# Nanobody binding to a cro/C1-type helix-turn-helix protein

The target was a protein containing a helix-turn-helix domain of the cro/C1 type, and the binder was a 113-residue nanobody.

Target sequence: MGTKSARKIFSENLQRLMRNKNVDQKELAEAIGVTQPTISNWIKEVKYPRIKRIQTLADYFNVPKSELTEENFVVSKNQIAAHITPDVTEDEMREIINFIEYIKSKRNSDK

Starting nanobody: QVQLQESGGGLVQPGGSLRLSCAASGTTIEYNNMGWYRQAPGKERELVASILRGNNLIYAESVEGRFTISRDNVKNTLYLQMNSLKPEDTAMYYCRDYDSHSWGQGTQVTVSS

Predicted structure:
Amino acid sequence: MGTKSARKIFSENLQRLMRNKNVDQKELAEAIGVTQPTISNWIKEVKYPRIKRIQTLADYFNVPKSELTEENFVVSKNQIAAHITPDVTEDEMREIINFIEYIKSKRNSDK
Amino acid sequence: QVQLQESGGGLVQPGGSLRLSCAASGTTIEYNNMGWYRQAPGKERELVASILRGNNLIYAESVEGRFTISRDNVKNTLYLQMNSLKPEDTAMYYCRDYDSHSWGQGTQVTVSS
Repeated sequence: MGTKSARKIFSENLQRLMRNKNVDQKELAEAIGVTQPTISNWIKEVKYPRIKRIQTLADYFNVPKSELTEENFVVSKNQIAAHITPDVTEDEMREIINFIEYIKSKRNSDK
Repeated sequence: QVQLQESGGGLVQPGGSLRLSCAASGTTIEYNNMGWYRQAPGKERELVASILRGNNLIYAESVEGRFTISRDNVKNTLYLQMNSLKPEDTAMYYCRDYDSHSWGQGTQVTVSS
């Protein structure tokens, strides 16, 4: 079993947050006062940002630092699985699955 | 609809001061990432200053110590106080709302000897 590296986790979270906010590398770099190659190095897992930069990114995206540095419940299946404990009944599981499908279908109707 | 309206530009002597204003509508700037950019003729647009959520302030190296970005949440207005102005500061200055991807129309600052 492979655990993702800290650089990979950060890169994936950063790219997700950039997509959600519709910001490219150049604009992000300008906004937070770094160079575009700096952003690229984080995305390509060549470097890992220092804590001051992580805090600046968290402020920019309006998220806790952990959404950048840790596997995210919204992004990670492991977080979902952790909430589905052995005492969850079959009927409760069906309702959970139905709600997931409802959320997924809502994306198209909100267009 | 987010709209940004800059004002406060003008002609000023080297060493002088100006305060730029950016009145925002269609958004509440208190919790937004905001910035000032500038562009001189024939040059690329460059960051002047950003104010991020949590009041994290970022300045371009060329203006640090001379310019101050701030906001008035009651007036929903972003400011750029520019002191010790130099001819190199001559440019069109633009207000940016990073969260709505909006730009203002710009206000001209001209610093001439």

The target site was largely helical, comprising residues within Lys21–Gly33 and Gln55–Pro64. Numbering is sequential along each chain, rather than by an antibody scheme, and all substitutions were in the nanobody. Every structure, and every verdict on binding, was computed rather than measured.

## 1. S50A + N56R + Y98D

The binder with S50A + N56R + Y98D was predicted to fall far short of the running best, initially the starting nanobody. In CDR2, Ser50 had hydrogen-bonded to the backbone of target Ala31, and Asn56 to target Thr56 and Asp59. In CDR3, Tyr98 had rested against target Ala31 and Tyr60. The variant yielded no reliable pose, and blame could not be divided among the substitutions.

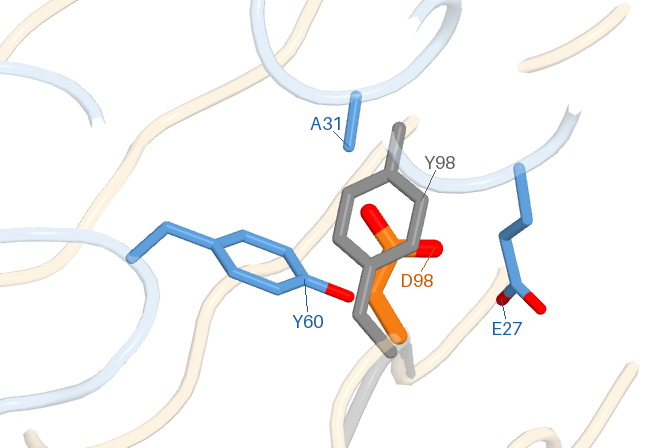
Y98D overlaid on the earlier pose near target Glu27, Ala31 and Tyr60, with the old side chain gray, the new one orange and target residues blue. In every panel, a dashed line is a polar contact in that particular model; the text follows the consensus of the predictions, so the two can differ.

## 2. R53K

With R53K, the complex was expected to form about as readily as before. CDR2 Arg53 had hydrogen-bonded to the backbone of target Asp59 and Tyr60. Lysine lost these bonds but still lay against target Asn62 and near the like-charged Lys21, suggesting that the bonds were dispensable here. Arginine was retained.

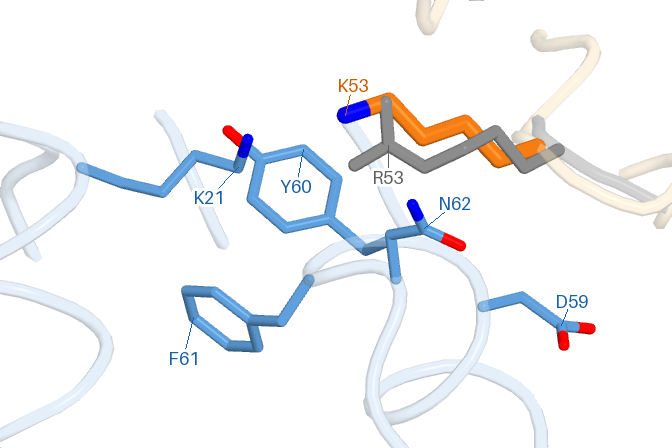
R53K with target Lys21, Asp59, Tyr60 and Asn62.

## 3. Y31L

When Y31L was introduced, modelled binding was essentially unchanged. Neither side chain at this CDR1 position made steady contact with the target. A hydrogen bond from binder His101 to the backbone of target Lys21 disappeared without evident cost. The substitution was not adopted.

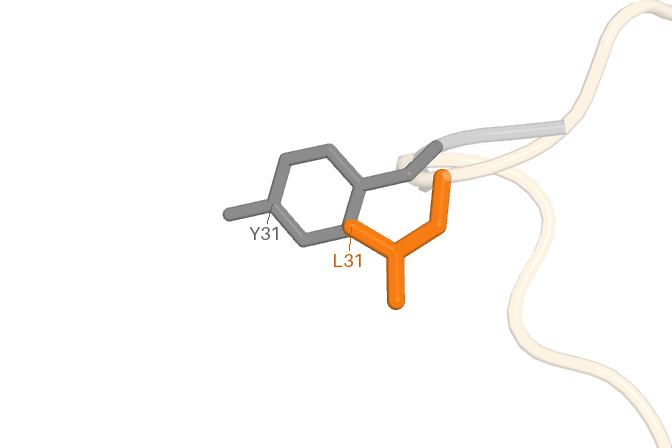
Y31L, with no target residue close enough to be drawn.

## 4. R96N

Predicted binding after R96N was far worse than that of the running best. CDR3 Arg96 had formed a salt bridge with target Glu27. Asparagine is shorter and neutral, which may explain why no dependable complex emerged.

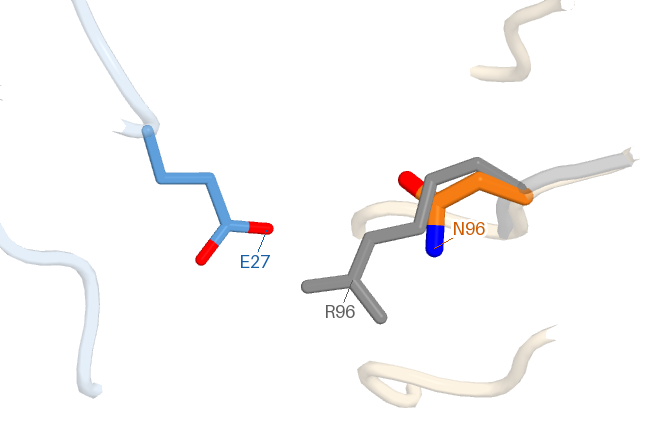
R96N overlaid on the earlier pose near target Glu27.

## 5. I58D

The binder with I58D was predicted to underperform the running best by a wide margin. CDR2 Ile58 had made a hydrophobic contact with target Ile32. The variant could not be placed with confidence, plausibly because burying a carboxylate against a nonpolar side chain is costly.

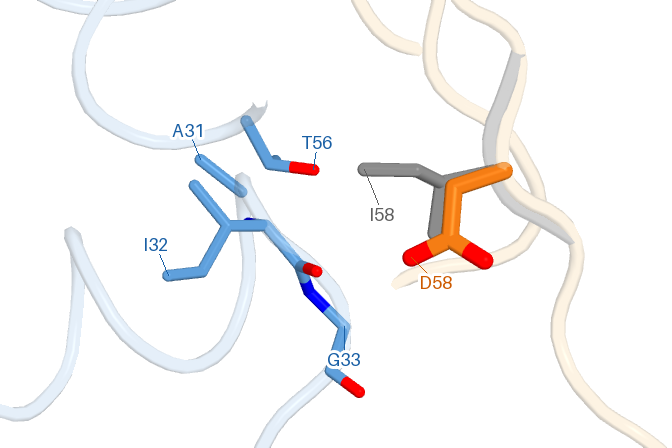
I58D overlaid on the earlier pose near target Ala31, Ile32 and Thr56.

## 6. S50G + L52Y + Y98F

With S50G + L52Y + Y98F, the complex was expected to form far less readily, and its geometry was uncertain. Glycine removed the hydroxyl available to bond with target Ala31. Tyrosine added bulk where CDR2 Leu52 had met target Tyr60, while phenylalanine kept the ring at position 98 without its hydroxyl. Any of these could have been responsible.

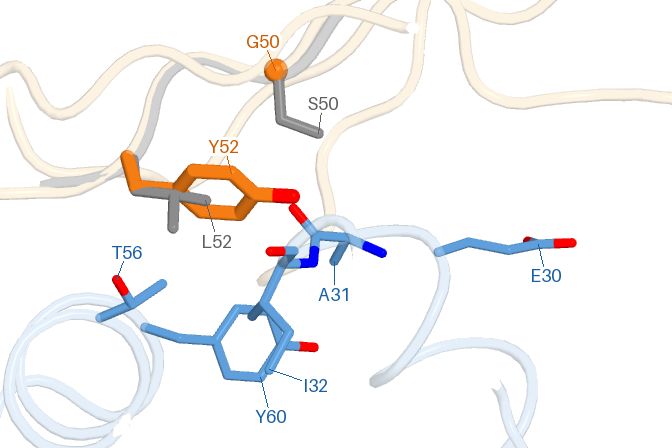
L52Y and S50G overlaid on the earlier pose near target Ala31, Ile32 and Tyr60.

## 7. Y98W

When Y98W was introduced, modelled binding was weakened, and no trustworthy pose was found. Tryptophan preserved aromatic character, but its larger ring system may have fitted poorly where tyrosine had lain against target Ala31 and Tyr60.

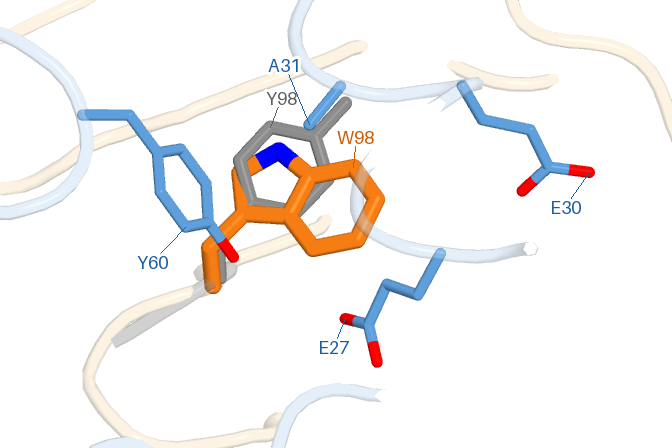
Y98W overlaid on the earlier pose near target Glu27, Ala31 and Tyr60.

## 8. N33A

Predicted binding after N33A was far better than that of the running best. CDR1 Asn33 had pressed against target Tyr60 and hydrogen-bonded to its backbone, whereas alanine only grazed it. However, binder Leu52, Arg53 and Asn56 all gained packing against target Asp59. The smaller side chain probably let CDR2 settle closer, outweighing the lost bond. This variant became the running best.

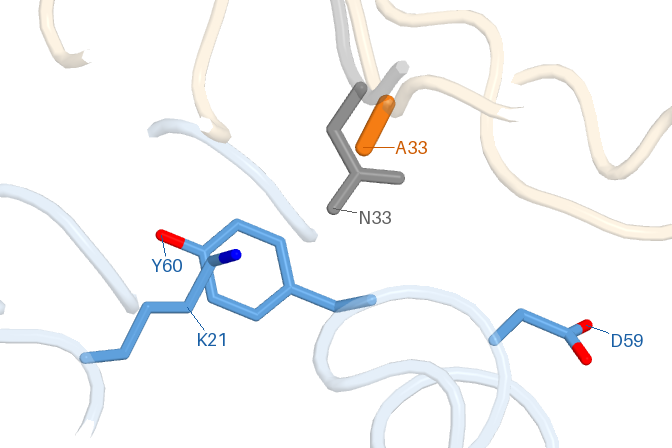
N33A with target Lys21, Asp59 and Tyr60.

## 9. Y98I

The binder with Y98I was predicted to bind far more weakly than the running best and had no reliable pose. Isoleucine is hydrophobic, but its branched side chain presumably could not replace a flat phenolic ring against target Ala31 and Tyr60.

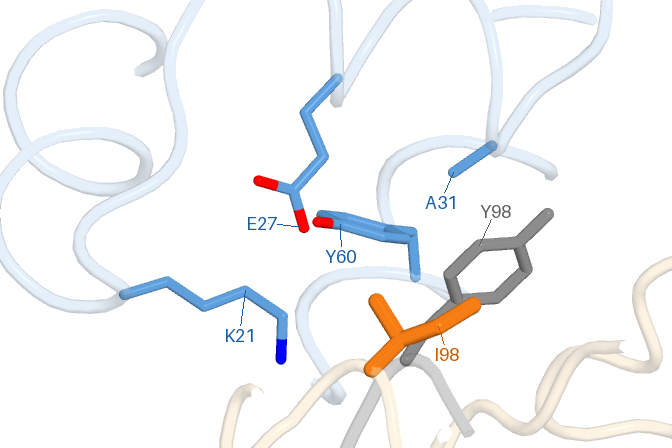
Y98I with target Glu27, Ala31 and Tyr60.

## 10. D99N + H101Q

With D99N + H101Q, both in CDR3, the complex was expected to form more readily. Asn99 replaced a salt bridge to target Lys21 with a hydrogen bond. Gln101 kept histidine's bond to the Lys21 backbone and added one to target Tyr60, linking the two stretches of the site.

Elsewhere, binder Ala33 and framework Leu47 gained packing against target Tyr60 and Ala31, respectively, while framework Tyr37 lost its packing against target Glu30. Binder Arg53 moved away from target Lys21 and traded its backbone bond to Tyr60 for one to Ala58. The extra bond and reduced repulsion may have helped, but neither substitution was tested alone. Both were carried forward.

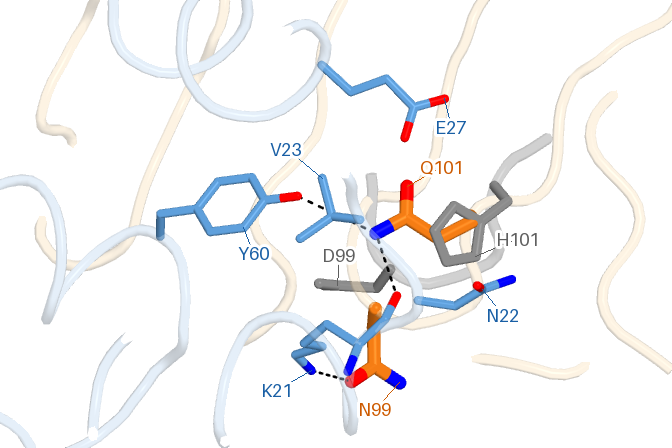
H101Q and D99N with target Lys21, Asn22, Val23 and Tyr60.

## 11. R96H

When R96H was introduced, modelled binding was greatly weakened, leaving no convincing pose. Histidine is shorter than arginine and mostly uncharged at neutral pH, so it was probably a poor partner for target Glu27.

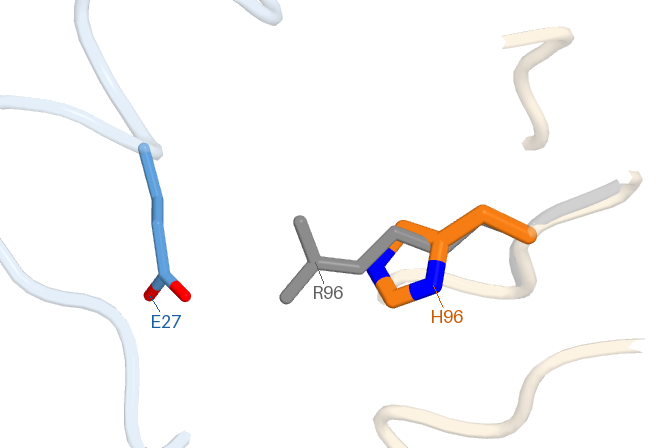
R96H overlaid on the earlier pose near target Glu27.

## 12. Y31L + R96K

Predicted binding after Y31L + R96K was on par with that of the running best. Leu31, like tyrosine, only brushed target Asn62. Lys96 made slight contact with target Glu27 in place of the salt bridge, and binder Leu47 lost its packing against target Ala31. Since lysine was tolerated where asparagine and histidine were not, a long, positive side chain appeared to matter more than the bridge itself. The pair was not adopted.

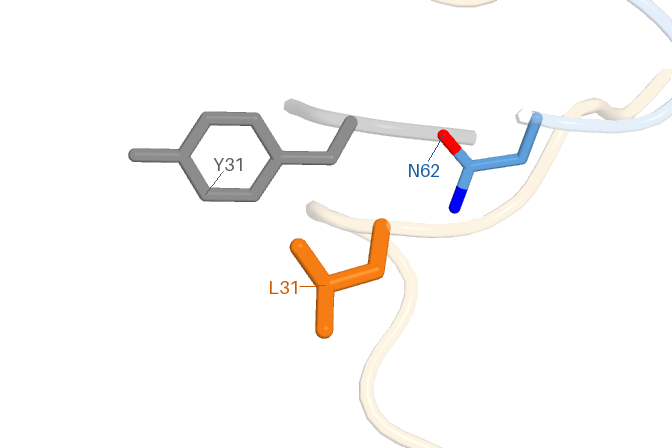
Y31L with target Asn62.

## 13. Y31S + L52V + R96T

The binder with Y31S + L52V + R96T was predicted to trail the running best badly, with no dependable pose. Serine replaced a peripheral residue, valine shortened a side chain lying against target Asp59 and Tyr60, and threonine removed the charge facing target Glu27. Earlier results made R96T a likely contributor, although it was not isolated.

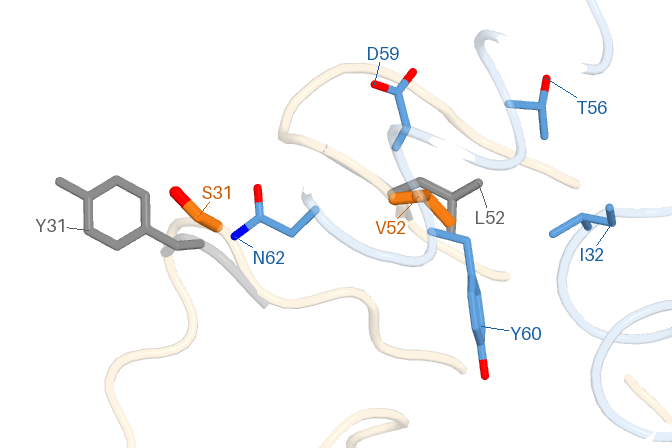
L52V and Y31S overlaid on the earlier pose near target Asp59, Tyr60 and Asn62.

## 14. Y31F + R96H

With Y31F + R96H, the complex was expected to form much less readily and could not be modelled confidently. R96H alone had done similar damage, presumably by removing the charge near target Glu27. Phenylalanine at position 31, where tyrosine had scarcely reached target Asn62, offered no rescue.

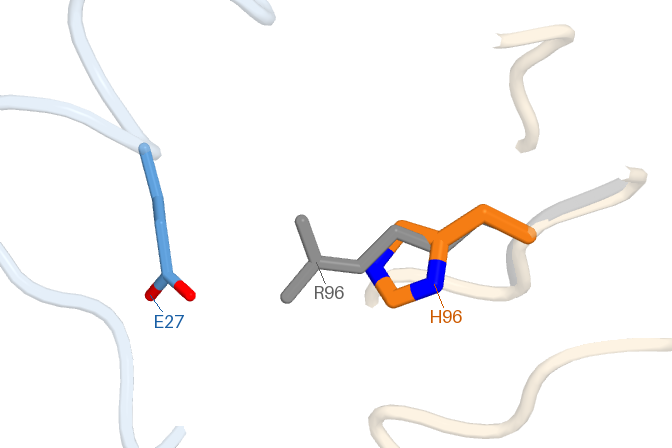
R96H overlaid on the earlier pose near target Glu27.

## 15. L52N + I58M + N99W

When L52N + I58M + N99W was introduced, modelled binding was sharply weakened. Asparagine put a polar group where leucine had met target Asp59 and Tyr60, methionine altered the shape facing target Ile32, and bulky tryptophan replaced a hydrogen-bond partner of target Lys21. No reliable pose emerged, and the three effects could not be separated.

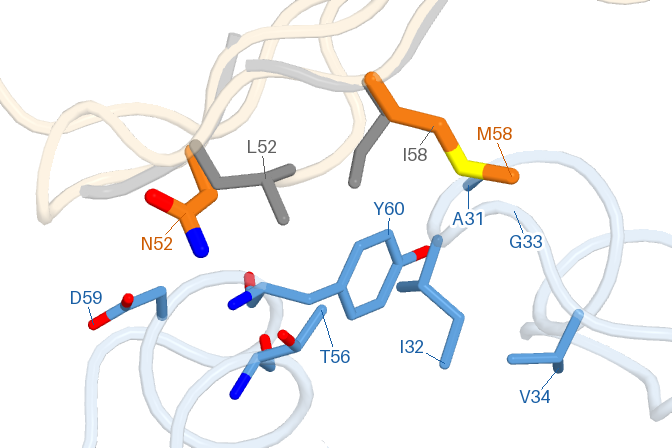
L52N and I58M overlaid on the earlier pose near target Ile32, Asp59 and Tyr60.

## 16. T28I + Y31L + R96K

Predicted binding after T28I + Y31L + R96K was better than that of the running best. Neither Ile28 nor Leu31 in CDR1 made steady target contact, and Lys96 only skimmed target Glu27. Binder Asn32 and Gln101 gained packing against target Asn62 and Val23, respectively, and framework Arg45 gained a salt bridge with target Glu30. Binder Ala33 and Leu47 lost their packing against target Tyr60 and Ala31.

Comparison with variant 12 implicated T28I, the only difference between them. Because neither threonine nor isoleucine engaged the target steadily, the effect was presumably indirect, perhaps through the conformation of CDR1. All three substitutions were carried forward.

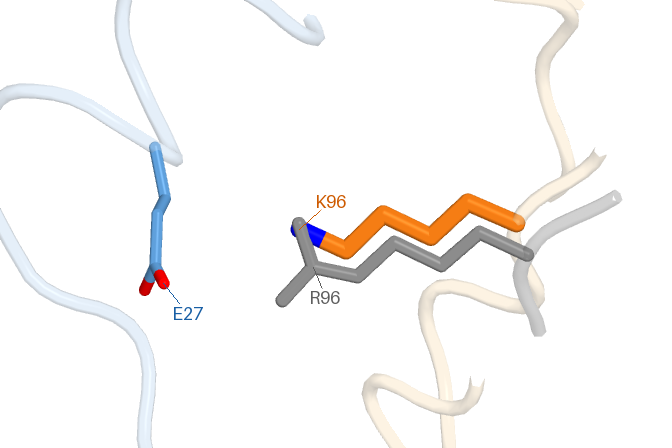
R96K with target Glu27.

## 17. S50G + Y98R

The binder with S50G + Y98R was predicted to perform far below the running best, and its placement was uncertain. Glycine removed the serine that had bonded to target Ala31, while arginine put a flexible, charged chain where a ring had met Ala31 and Tyr60. Either change could have disrupted this patch.

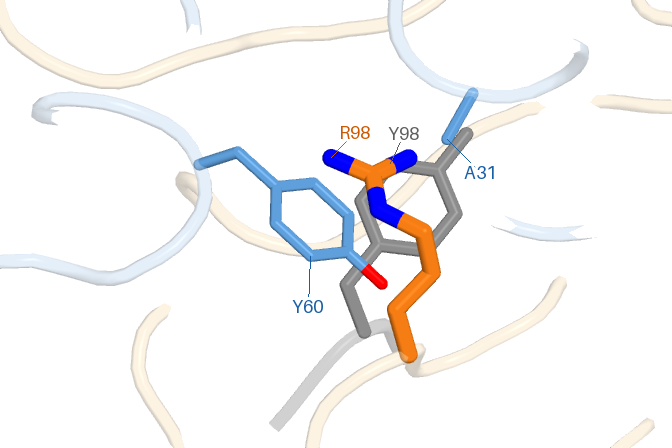
Y98R overlaid on the earlier pose near target Ala31 and Tyr60.

## 18. K96N + Y98I

With K96N + Y98I, the complex was expected to form far less readily, and no credible pose was obtained. The variant lacked both the positive charge near target Glu27 and the ring against target Ala31 and Tyr60. Asn96 and Ile98 had each been damaging alone in earlier backgrounds, so both probably contributed.

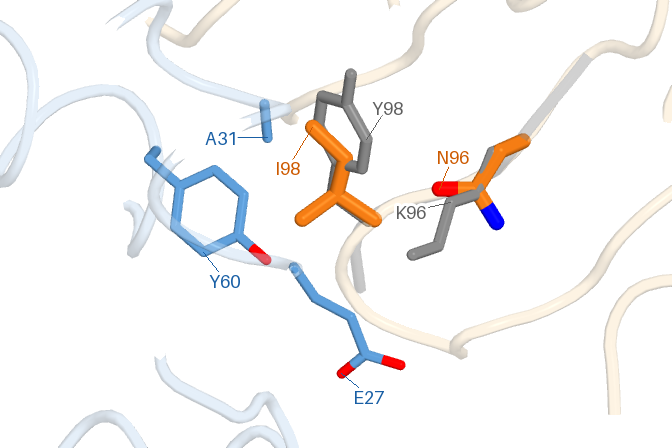
Y98I and K96N overlaid on the earlier pose near target Glu27, Ala31 and Tyr60.

## What the target wants from a binder

The best design overall was variant 16, carrying T28I + Y31L + N33A + R96K + D99N + H101Q. It had a confidently modelled interface and was predicted to bind far better than the starting nanobody.

Final nanobody: QVQLQESGGGLVQPGGSLRLSCAASGTIIELNAMGWYRQAPGKERELVASILRGNNLIYAESVEGRFTISRDNVKNTLYLQMNSLKPEDTAMYYCKDYNSQSWGQGTQVTVSS

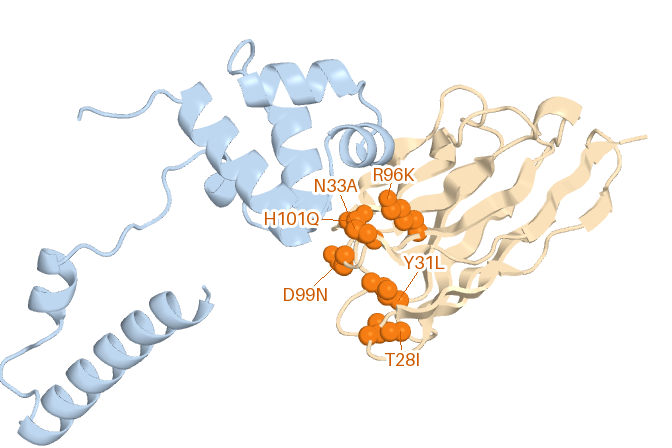
The final complex, with the target pale blue, the binder pale orange and side chains that differ from the start as orange spheres.

The predictions favored nonpolar packing against target Ala31, Ile32 and Tyr60, supplied by binder Tyr98, Ile58 and Leu52. They also favored a small residue at binder position 33 and arginine or lysine at 96, near target Glu27. The neutral amides Asn99 and Gln101 together suited target Lys21 and Tyr60. Away from the interface, Ile28 appeared helpful, and position 31 accepted tyrosine or leucine.

Polar contacts completed the final model. Binder Ser50 bonded to the backbone of target Ala31, Arg53 and Asn56 engaged target Asp59, Asn32 and Arg53 met target Asn62, and Arg45 paired with target Glu30. Their individual importance was less certain.

The predictions argued against shorter, neutral residues at binder position 96, aspartate at 58, and replacing Tyr98 with tryptophan or isoleucine. Changes at 50, 52 and 56 occurred only in unfavorable combinations, so they warranted caution without being individually ruled out.